# Side-chain swaps in a minibinder against flavin reductase

The target is flavin reductase from Betaproteobacteria.

Target sequence: MTPFNSQDLRKGFASFATGVTVITCIDEGLNPHGITISSFNTVSLEPPLILWSLKKHSRLMPWVEVGKKHLIHVLERSQEDLAMHFATVKVDQFASIDHKLAASGLTQIDHCVAYYECETVSVHLGGDHNIIVAKVINLKNHPEKEPLIFARSKFVGLDFSEIKFS

Starting binder sequence: MSEKEERLREAMRALAFTEEEIEEVIREMAEYGVDDYDEVIAALREMAEQSNPFLFPALMYWIRNR

In silico complex, binder last:
């Protein structure tokens, strides 16, 4: 018996600010798919590991199982519409999205803060989700860009600094 | 309140929307001229398969962009 309902839990979870990612993968026919994920986190530097979670019955699960590759896009502060697109659209997701083929064969969406090319090394049950642990095979980073943040069920940006001139 | 509006409100409660969020959705529907409650329920349920933490902002986005 828990002392809270699902609304309390969702509200409490929303207090934890996260970055926002779009994760792309390919199906057996080499068609691209994407999904917006707020559960990304780092795990290890040596070996280079990350995690994220996906609903265990997601249609994407076969394409992110052990040994499969995916590309993680860390979204930039102005990419809120991109985040909502991959949170809502399931069919022909890339028809209205500028994209290109990365060297890995994964679909890349430009203008992001960072890109992690990953290969899934293990999958673990976490209630209604699978926890996907993956190794980072390749990395692109644009540290001058500011990340999109999700907190309190809202998208916000960070202002890392104001430079004072004298 | 219509029977269809009540069904939408119940659907949102079942997906852990707060009462404040529910009122915001209803106001946004009125503002954007969205009056087919069954269509909104169907969209909400489809979104729920994919984006638990994003569900409220995703529904607001859908209403603004249909």
């Amino acid at each position: 018996m828990t002392p809270f309902n699902s609304q309390d839990l969702r509200k409490g979870f929303a207090s934890f600010a996260t970055g926002v990612t779009v994760i792309t993968c390919i199906d057996e026919g080499l068609n691209p798919h994407g999904i917006t994920i707020s559960s990304f986190n780092t795990v290890s530097l040596e070996p280079p590991l990350i995690l994220w979670s996906l609903k265990k019955h997601s249609r994407l699960m076969p394409w992110v199982e052990v040994g499969k590759k995916h590309l993680i896009h860390v979204l930039e502060r102005s990419q809120e519409d991109l985040a909502m697109h991959f949170a809502t659209v399931k069919v022909d997701q890339f028809a209205s999205i500028d994209h290109k083929l990365a060297a890995s064969g994964l679909t890349q969406i430009d203008h992001c803060v960072a890109y992690y090319e990953c290969e899934t090394v293990s999958v673990h049950l976490g209630g209604d989700h699978n926890i996907i642990v993956a190794k980072v095979i390749n990395l692109k980073n644009h540290p001058e860009k500011e990340p999109l943040i999700f907190a309190r069920s809202k998208f916000v940006g960070l202002d890392f600094s104001e430079i004072k001139f004298s | 309140m219509s029977e269809k509006e009540e069904r939408l409100r119940e659907a949102m409660r079942a997906l852990a929307f707060t009462e404040e969020e529910i009122e915001e959705v209803i106001r946004e529907m009125a503002e954007y001229g969205v009056d087919d409650y069954d269509e909104v329920i169907a969209a909400l349920r489809e979104m729920a398969e994919q984006s638990n933490p994003f569900l409220f902002p995703a529904l607001m986005y859908w209403i603004r962009n249909r």

Every structure described here is a computed model of the two proteins together, and every outcome is a prediction drawn from such models rather than a measurement.

## Round 1: F17Y and E46H

The binder's Phe17, in a loop, hydrogen bonds through its backbone to target Gln7. Its Glu46, in helix 3, lies against target Lys90 and also bonds to it through the backbone. The paired swaps score below the starting design, which remains the baseline. Neither new residue can be placed reliably, so the contacts cannot show whether the added hydroxyl or the lost charge matters.

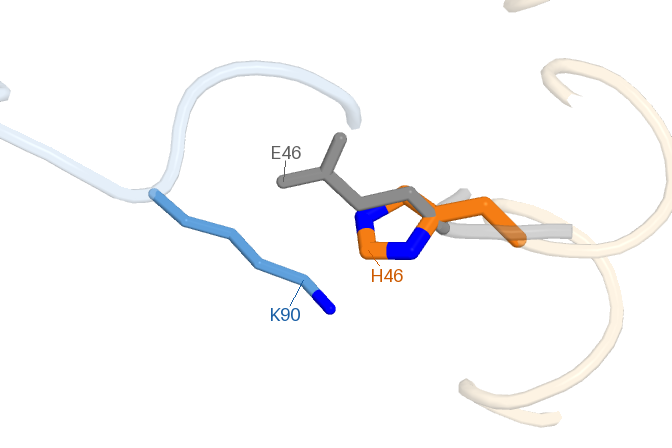
E46H beside target Lys90, with the old side chain in gray, the new one in orange and the target in blue. Only one of the repeated predictions is pictured each time, with dashes for its possible hydrogen bonds; the text follows the consensus of the predictions, so the two can differ.

## Round 2: Y61W

Tyr61, in the binder's helix 4, rests on target Met84. Enlarging it to tryptophan is predicted to be neutral, and the baseline stands. Trp61 keeps that contact and adds a hydrogen bond to target Asp81, which may be worth little more than the bonds to water it replaces.

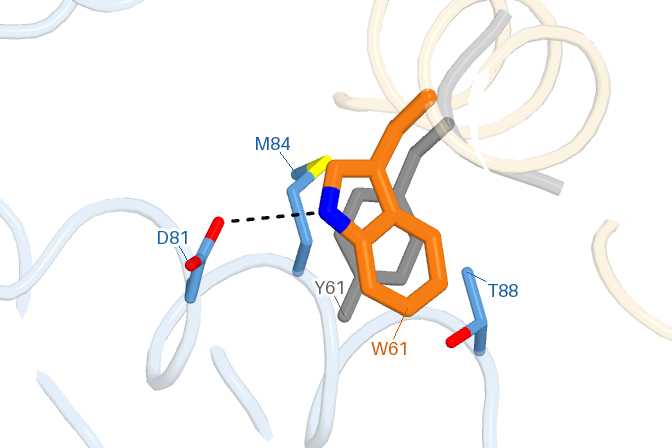
Y61W with target Asp81, Met84 and Thr88.

## Round 3: F17Y

This swap alone adds a hydroxyl to binder Phe17, whose backbone bonds to target Gln7. The variant is a poorer predicted binder and is set aside. The position of Tyr17 is uncertain, leaving the cause unexplained, but this swap could account for the first round's result without any contribution from E46H.

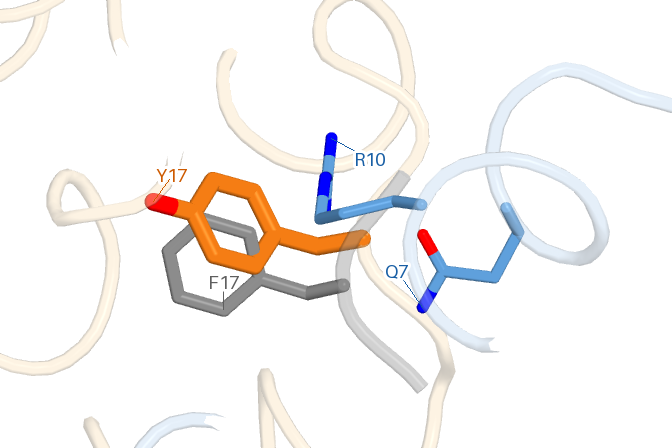
F17Y near target Gln7 and Arg10.

## Round 4: A16G and Q50G

Two binder loop residues become glycine. Ala16 touches target Ser6, Gln7 and Arg10, with a backbone hydrogen bond to the arginine, while binder Gln50 leans on target Lys90. The modelled interface deteriorates, and the pair is dropped. The model gives no dependable placement for either glycine. Added flexibility may be costly in this sequence, though the two effects cannot be separated.

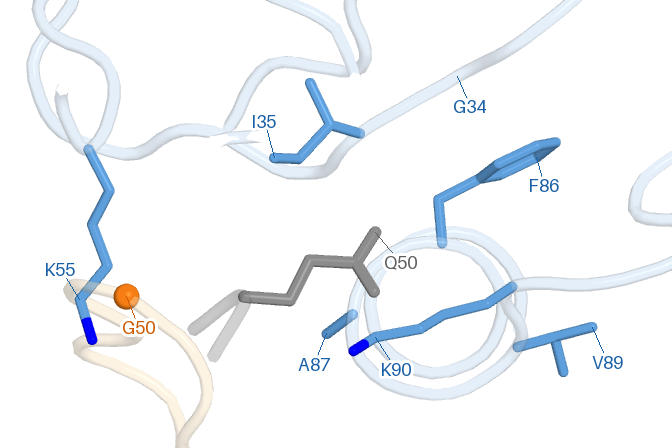
Q50G, superimposed on the earlier design's pose, with target Ile35, Lys55, Phe86, Ala87 and Lys90.

## Round 5: N52Q

Asn52, in binder helix 4, hydrogen bonds to target Lys55, and glutamine lengthens its side chain by one carbon. The variant scores level with the baseline and is not kept. Gln52 lies against the lysine without the hydrogen bond, and binder Tyr61 gains contact with target Asp81. These small changes may offset one another.

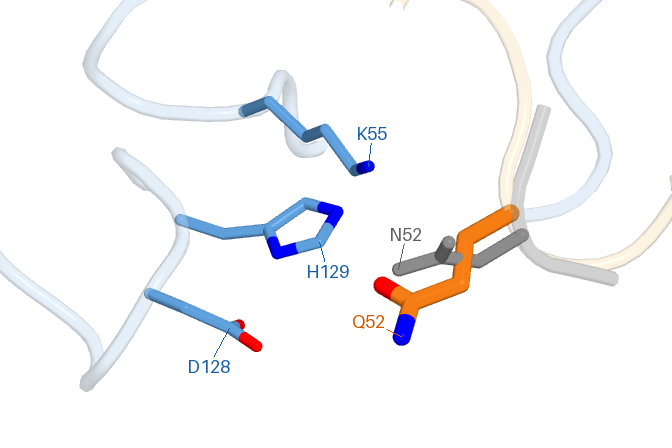
N52Q with target Lys55, Asp128 and His129.

## Round 6: M47I and P53M

In the binder, Met47 of helix 3 contacts target Thr88, and Pro53 of helix 4 only grazes target Ser38 and Phe150. With both swaps the modelled interface improves, and this variant becomes the baseline.

Ile47 keeps the threonine contact, Met53 reaches target Phe13 and Ala14, and binder Glu46 gains a salt bridge to target Lys90. A flexible, nonpolar methionine covering a hydrophobic patch beyond proline's reach is a plausible explanation, although neither swap is tested alone.

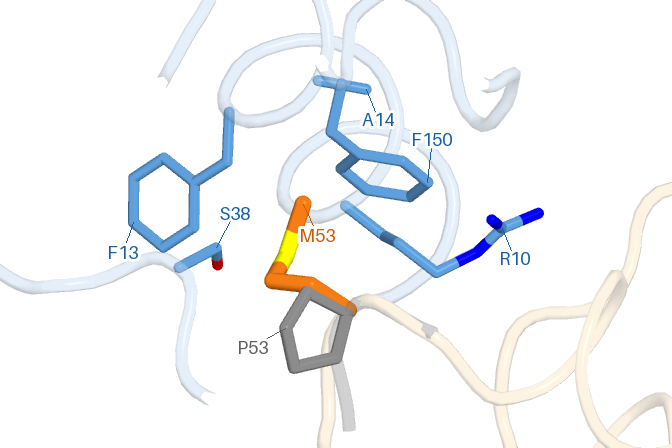
P53M among target Arg10, Phe13, Ala14, Ser38 and Phe150.

## Round 7: E49S and Q50Y

Binder Glu49, in helix 3, forms a salt bridge with target Lys90. Its neighbour Gln50 now touches target Ile35 and Lys90 and hydrogen bonds to the backbone of target Ala87. The combination is predicted to be deleterious and is discarded. Ser49 merely brushes target Lys55, and Tyr50 retains only the Lys90 contact. The lost polar interactions probably contribute, with nothing evident to replace them.

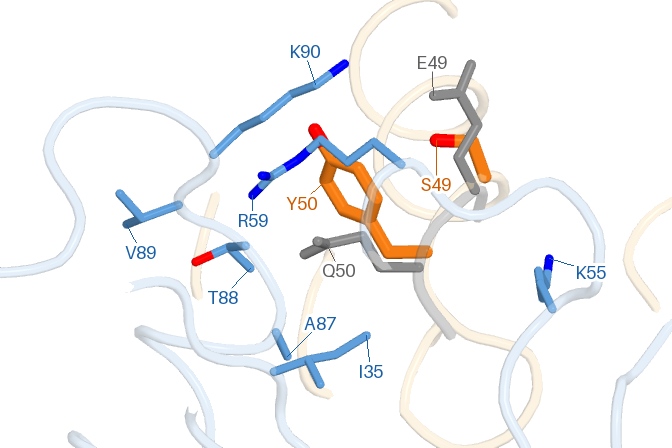
Q50Y and E49S with target Ile35, Lys55, Arg59, Ala87 and Lys90.

## Round 8: Q50W

Tryptophan replaces binder Gln50, which contacts target Ile35, Ala87 and Lys90. Predicted binding is essentially unchanged, so glutamine stays. Trp50 spreads across target Ile35, Arg59, Leu60, Ala87 and Lys90 and bonds to the backbone of Phe86, but binder Met53 loses target Phe13 and Ala14. The large ring may gain its local contacts at the expense of the fit elsewhere.

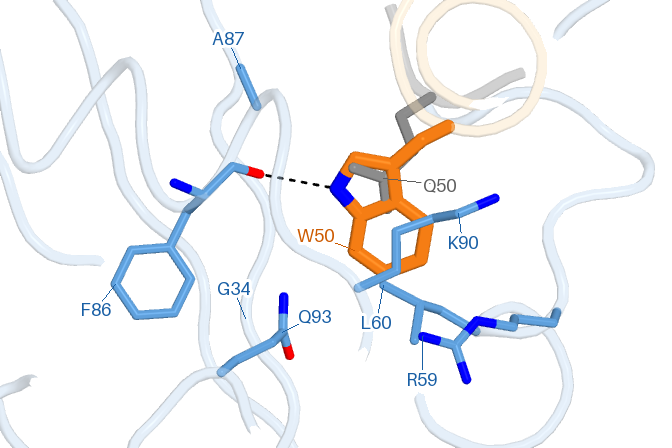
Q50W with target Arg59, Leu60, Phe86, Ala87 and Lys90.

## Round 9: F17L and S51D

Both binder loop residues are only lightly engaged in the baseline, Phe17 with target Gln7 and Arg10, and Ser51 with target Lys55. The double variant is a better predicted binder, and both swaps are carried forward.

Leu17 and Asp51 make the same faint contacts, while binder Glu46 loses its salt bridge to target Lys90, so the contacts do not explain the gain. A negative charge near Lys55 could help, but neither swap can be credited individually.

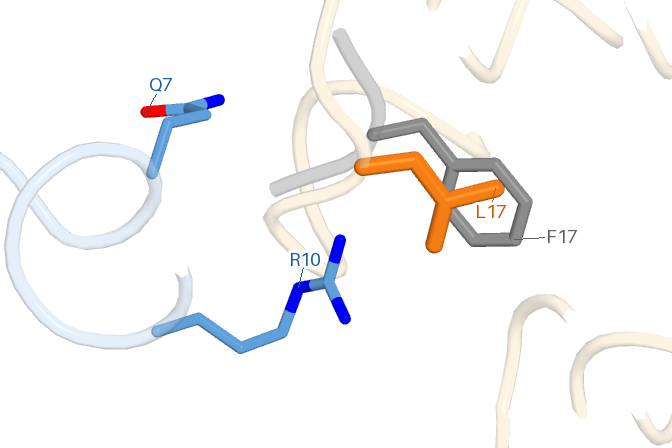
F17L beside target Gln7 and Arg10.

## Round 10: E46D and F54E

Binder Glu46 now only skims target Lys90. Phe54, in binder helix 4, sits among target Val20, Thr36, Ile37, Ser38, Met84, Phe150 and Phe155. The variant scores far below the baseline and is rejected.

Asp46 stays in marginal contact with the lysine. Glu54 hydrogen bonds to target Ser38, including its backbone, but the ring's packing is gone, and binder Met53 loses target Ala14. The likeliest cause is a charge placed in a largely hydrophobic pocket, where hydrogen bonds would hardly repay the cost of shedding water.

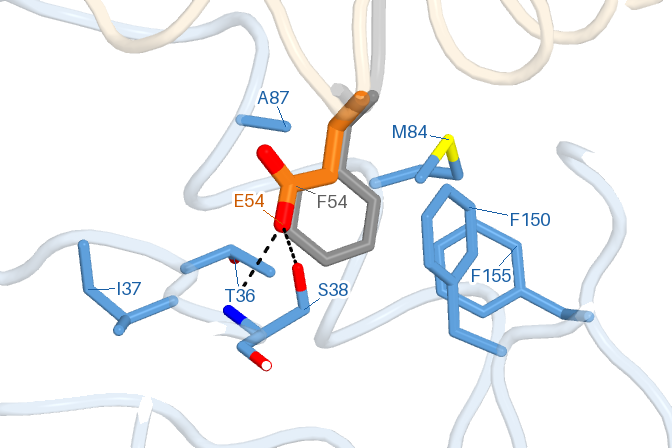
F54E with target Thr36, Ile37, Ser38, Met84, Phe150 and Phe155.

## Round 11: D51R and F54M

Binder Asp51, just within reach of target Lys55, reverses its charge, and the pocket residue Phe54 becomes methionine. The modelled interface deteriorates sharply, and neither swap is kept.

Arg51 finds no stable partner. Met54 retains target Thr36, Ser38, Phe150 and Phe155 but misses Val20, Ile37 and Met84. Target Arg10 now touches binder Met53 in place of packing against Ala16, and binder Gln50 loses a bond to the backbone of target Phe86. An underfilled pocket and a positive charge near a lysine could both contribute.

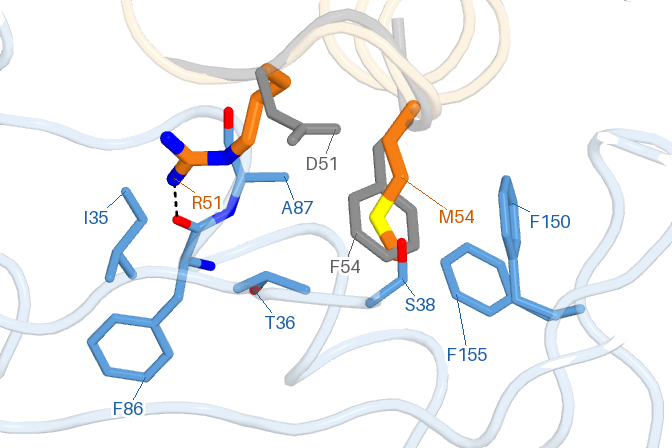
F54M and D51R with target Ile35, Thr36, Ser38, Phe86, Phe150 and Phe155.

## Round 12: Y61W

In the present baseline, binder Tyr61 touches target Asp81 and Met84. Tryptophan again scores about the same and is not adopted. It hydrogen bonds to Asp81 and covers target Met84, His85 and Thr88, which suggests that tyrosine already supplies what this surface rewards.

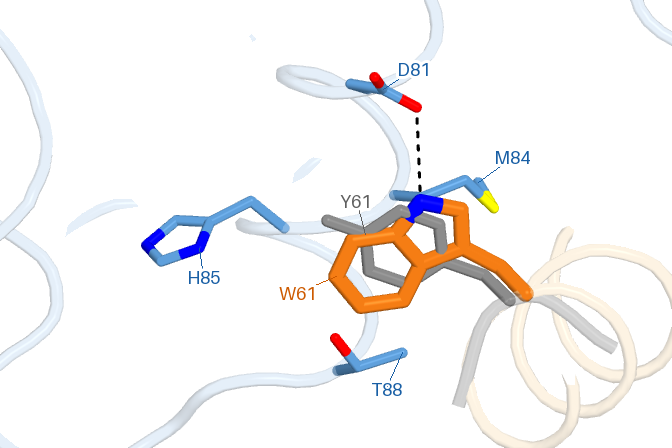
Y61W against target Asp81, Met84, His85 and Thr88.

## Round 13: A58M

Ala58, in binder helix 4, makes glancing contact with target Met84, Ala87 and Thr88. Methionine here is predicted to be strongly deleterious, so alanine remains. The model cannot settle where Met58 lies. Crowding is a reasonable inference, since a long side chain one helical turn from binder Phe54 could keep the helix from seating.

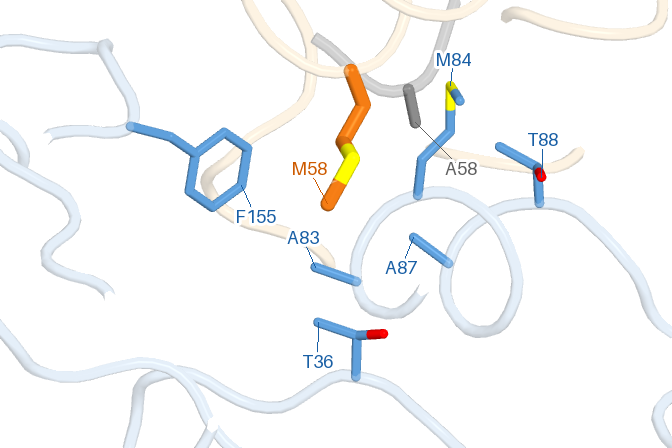
A58M with target Thr36, Met84, Ala87, Thr88 and Phe155.

## Round 14: Q50G

Binder Gln50 lies against target Ile35 and Lys90 and hydrogen bonds to the backbones of target Phe86 and Ala87. With its side chain removed, the design scores above the baseline and replaces it.

Gly50 bonds through its backbone to target Lys55. Binder Asp51 now contacts target Ile37 and bonds to the backbone of Ser38, while binder Glu49 moves its salt bridge from target Lys90 to Arg59. Glycine allows backbone angles that other residues disfavor, and may let the loop settle into a better fit. The same swap was part of a poorer pair in round 4, so either its partner or the surrounding sequence matters.

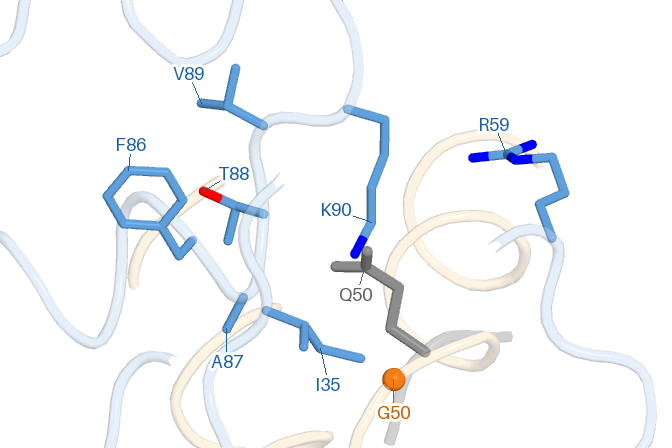
Q50G with target Ile35, Arg59, Phe86, Ala87 and Lys90.

## Round 15: E49D

This swap shortens binder Glu49, now paired with target Arg59, while preserving its charge. It is predicted to be neutral, and glutamate is retained. Asp49 loses the salt bridge and sits at the fringe of target Lys55, Ser58 and Arg59. That particular bridge seems dispensable, perhaps because a negative charge near this basic patch is enough.

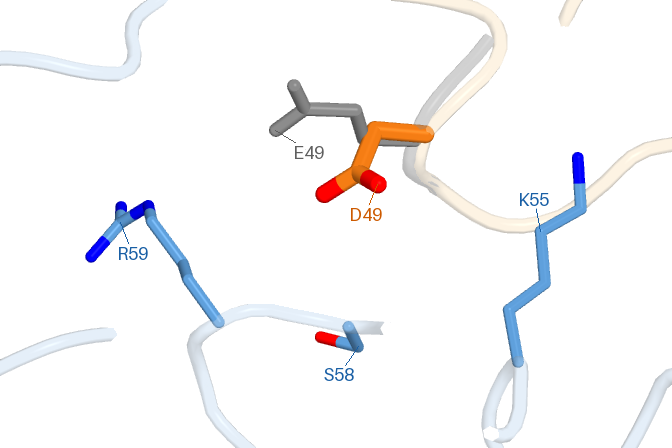
E49D near target Lys55, Ser58 and Arg59.

## Round 16: T18N

Thr18, in a binder loop, rests against target Gln7. With asparagine the modelled interface neither improves nor deteriorates appreciably, and the baseline holds. Asn18 has only slight contact with target Gln7 and Arg10, implying that the threonine's packing contributes little.

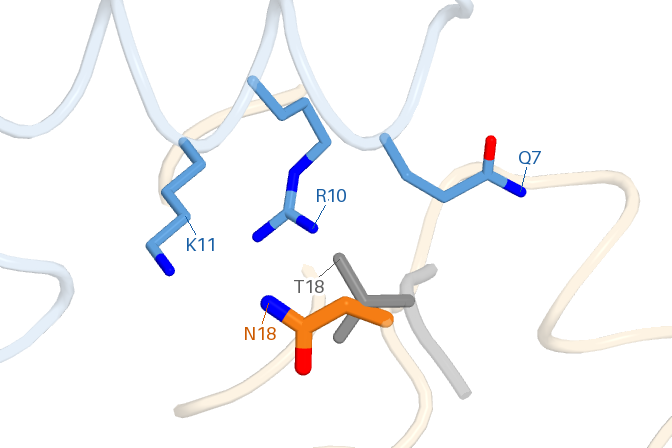
T18N with target Gln7, Arg10 and Lys11.

## Round 17: E46A and E49F

Two acidic residues of binder helix 3 become nonpolar: Glu46, which lies against target Lys90, and Glu49, which pairs with target Arg59. The result is a much poorer predicted binder and is discarded. Ala46 scarcely reaches Lys90, and Phe49 only grazes target Lys55. Removing two negative charges opposite a basic surface is the probable cost, though the share of each is unknown.

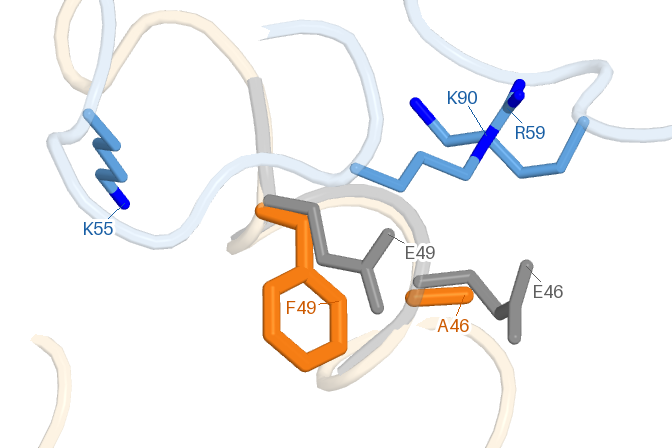
E49F and E46A with target Lys55, Arg59 and Lys90.

## Round 18: A16G

Binder Ala16 touches target Ser6 and bonds through its backbone to target Arg10. Glycine scores on a par with the baseline, which keeps alanine. The backbone bond survives, but the serine contact goes. Binder Leu17 takes over from binder Arg13 in bonding to target Gln7, binder Pro57 gains target Phe155, and binder Met53 loses target Arg10.

The methyl group appears dispensable here. Because this variant carries both glycines of round 4, their effect seems to depend on the swaps adopted since.

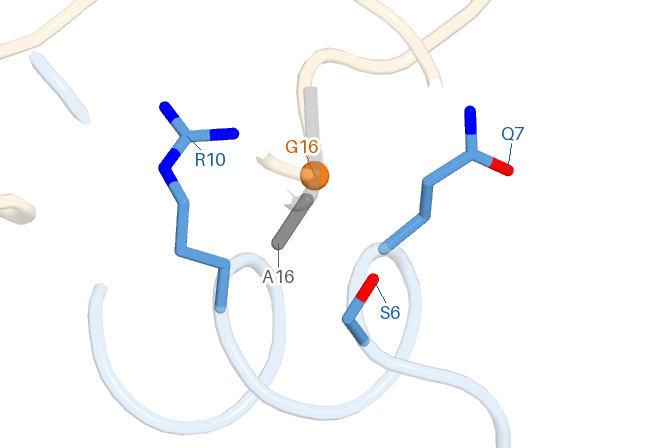
A16G beside target Ser6, Gln7 and Arg10.

## Round 19: F54L and A58I

Binder Phe54 occupies its largely hydrophobic pocket, and binder Ala58 now rests on target Ala87. Replacing them with branched aliphatic residues is predicted to be deleterious, and the baseline is unchanged.

Leu54 reaches only target Ser38 and Phe150, while Ile58 contacts target Met84, Ala87 and Phe155. Binder Glu21 and Phe56 pick up target Ser153, and binder Met53 meets target Phe150. Isoleucine may occupy some space vacated by the ring, but apparently without making up for it.

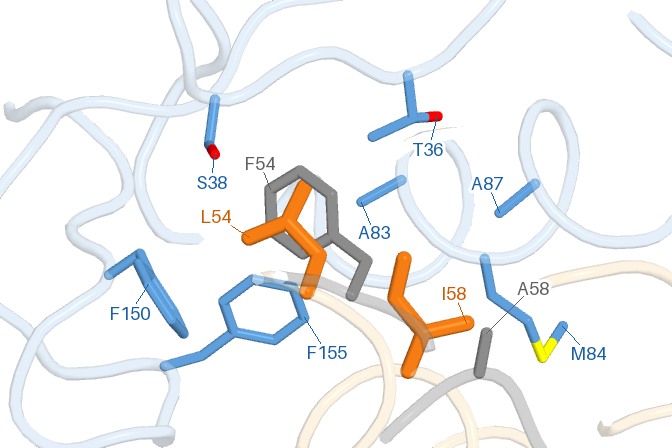
F54L and A58I with target Ser38, Met84, Ala87, Phe150 and Phe155.

## The design carrying F17L, M47I, Q50G, S51D and P53M

The best design overall is the baseline established in round 14, which includes the swaps from rounds 6 and 9. It is a far better predicted binder than the starting design, and its interface is modelled with confidence.

Final binder sequence: MSEKEERLREAMRALALTEEEIEEVIREMAEYGVDDYDEVIAALREIAEGDNMFLFPALMYWIRNR

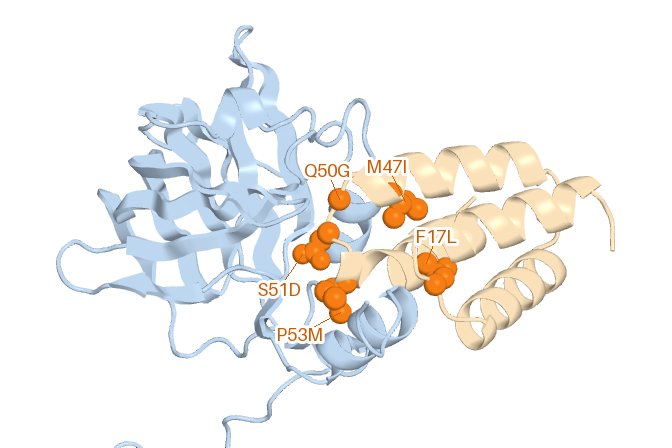
The whole final complex, with the target in pale blue, the binder in pale orange and the side chains that differ from the start as orange spheres.

## What the target wants from a binder

The predictions favor a hydrophobic core on binder helix 4, with Phe54 in the pocket formed by target Val20, Thr36, Ile37, Ser38, Met84, Phe150 and Phe155. Variants with glutamate, methionine or leucine there all score lower, although each carries a second swap. Binder Met53, adopted together with Ile47, extends the nonpolar contact to target Phe13 and Ala14. Binder Pro57 and a small Ala58 sit against target Phe150 and Ala87 respectively, and either tyrosine or tryptophan at binder position 61 covers target Met84.

Beside this core, the models favor an acidic binder segment facing target Lys55, Arg59 and Lys90, with Glu46 and either acid at position 49. In the final sequence, binder Gly50 appears to let Asp51 engage target Ile37 and Ser38. The binder's other contact loop, near target Gln7 and Arg10, tolerates Gly16, Leu17 and Asn18 in the later designs, whereas Tyr17 is disfavored in the starting one.

The predictions argue against charging or underfilling the aromatic pocket, placing a long side chain at binder position 58, and stripping the negative charges from positions 46 and 49 together. They also give no reward for extra contacts alone: at binder position 50, tryptophan touches more of the target to no advantage, while glycine improves the modelled interface.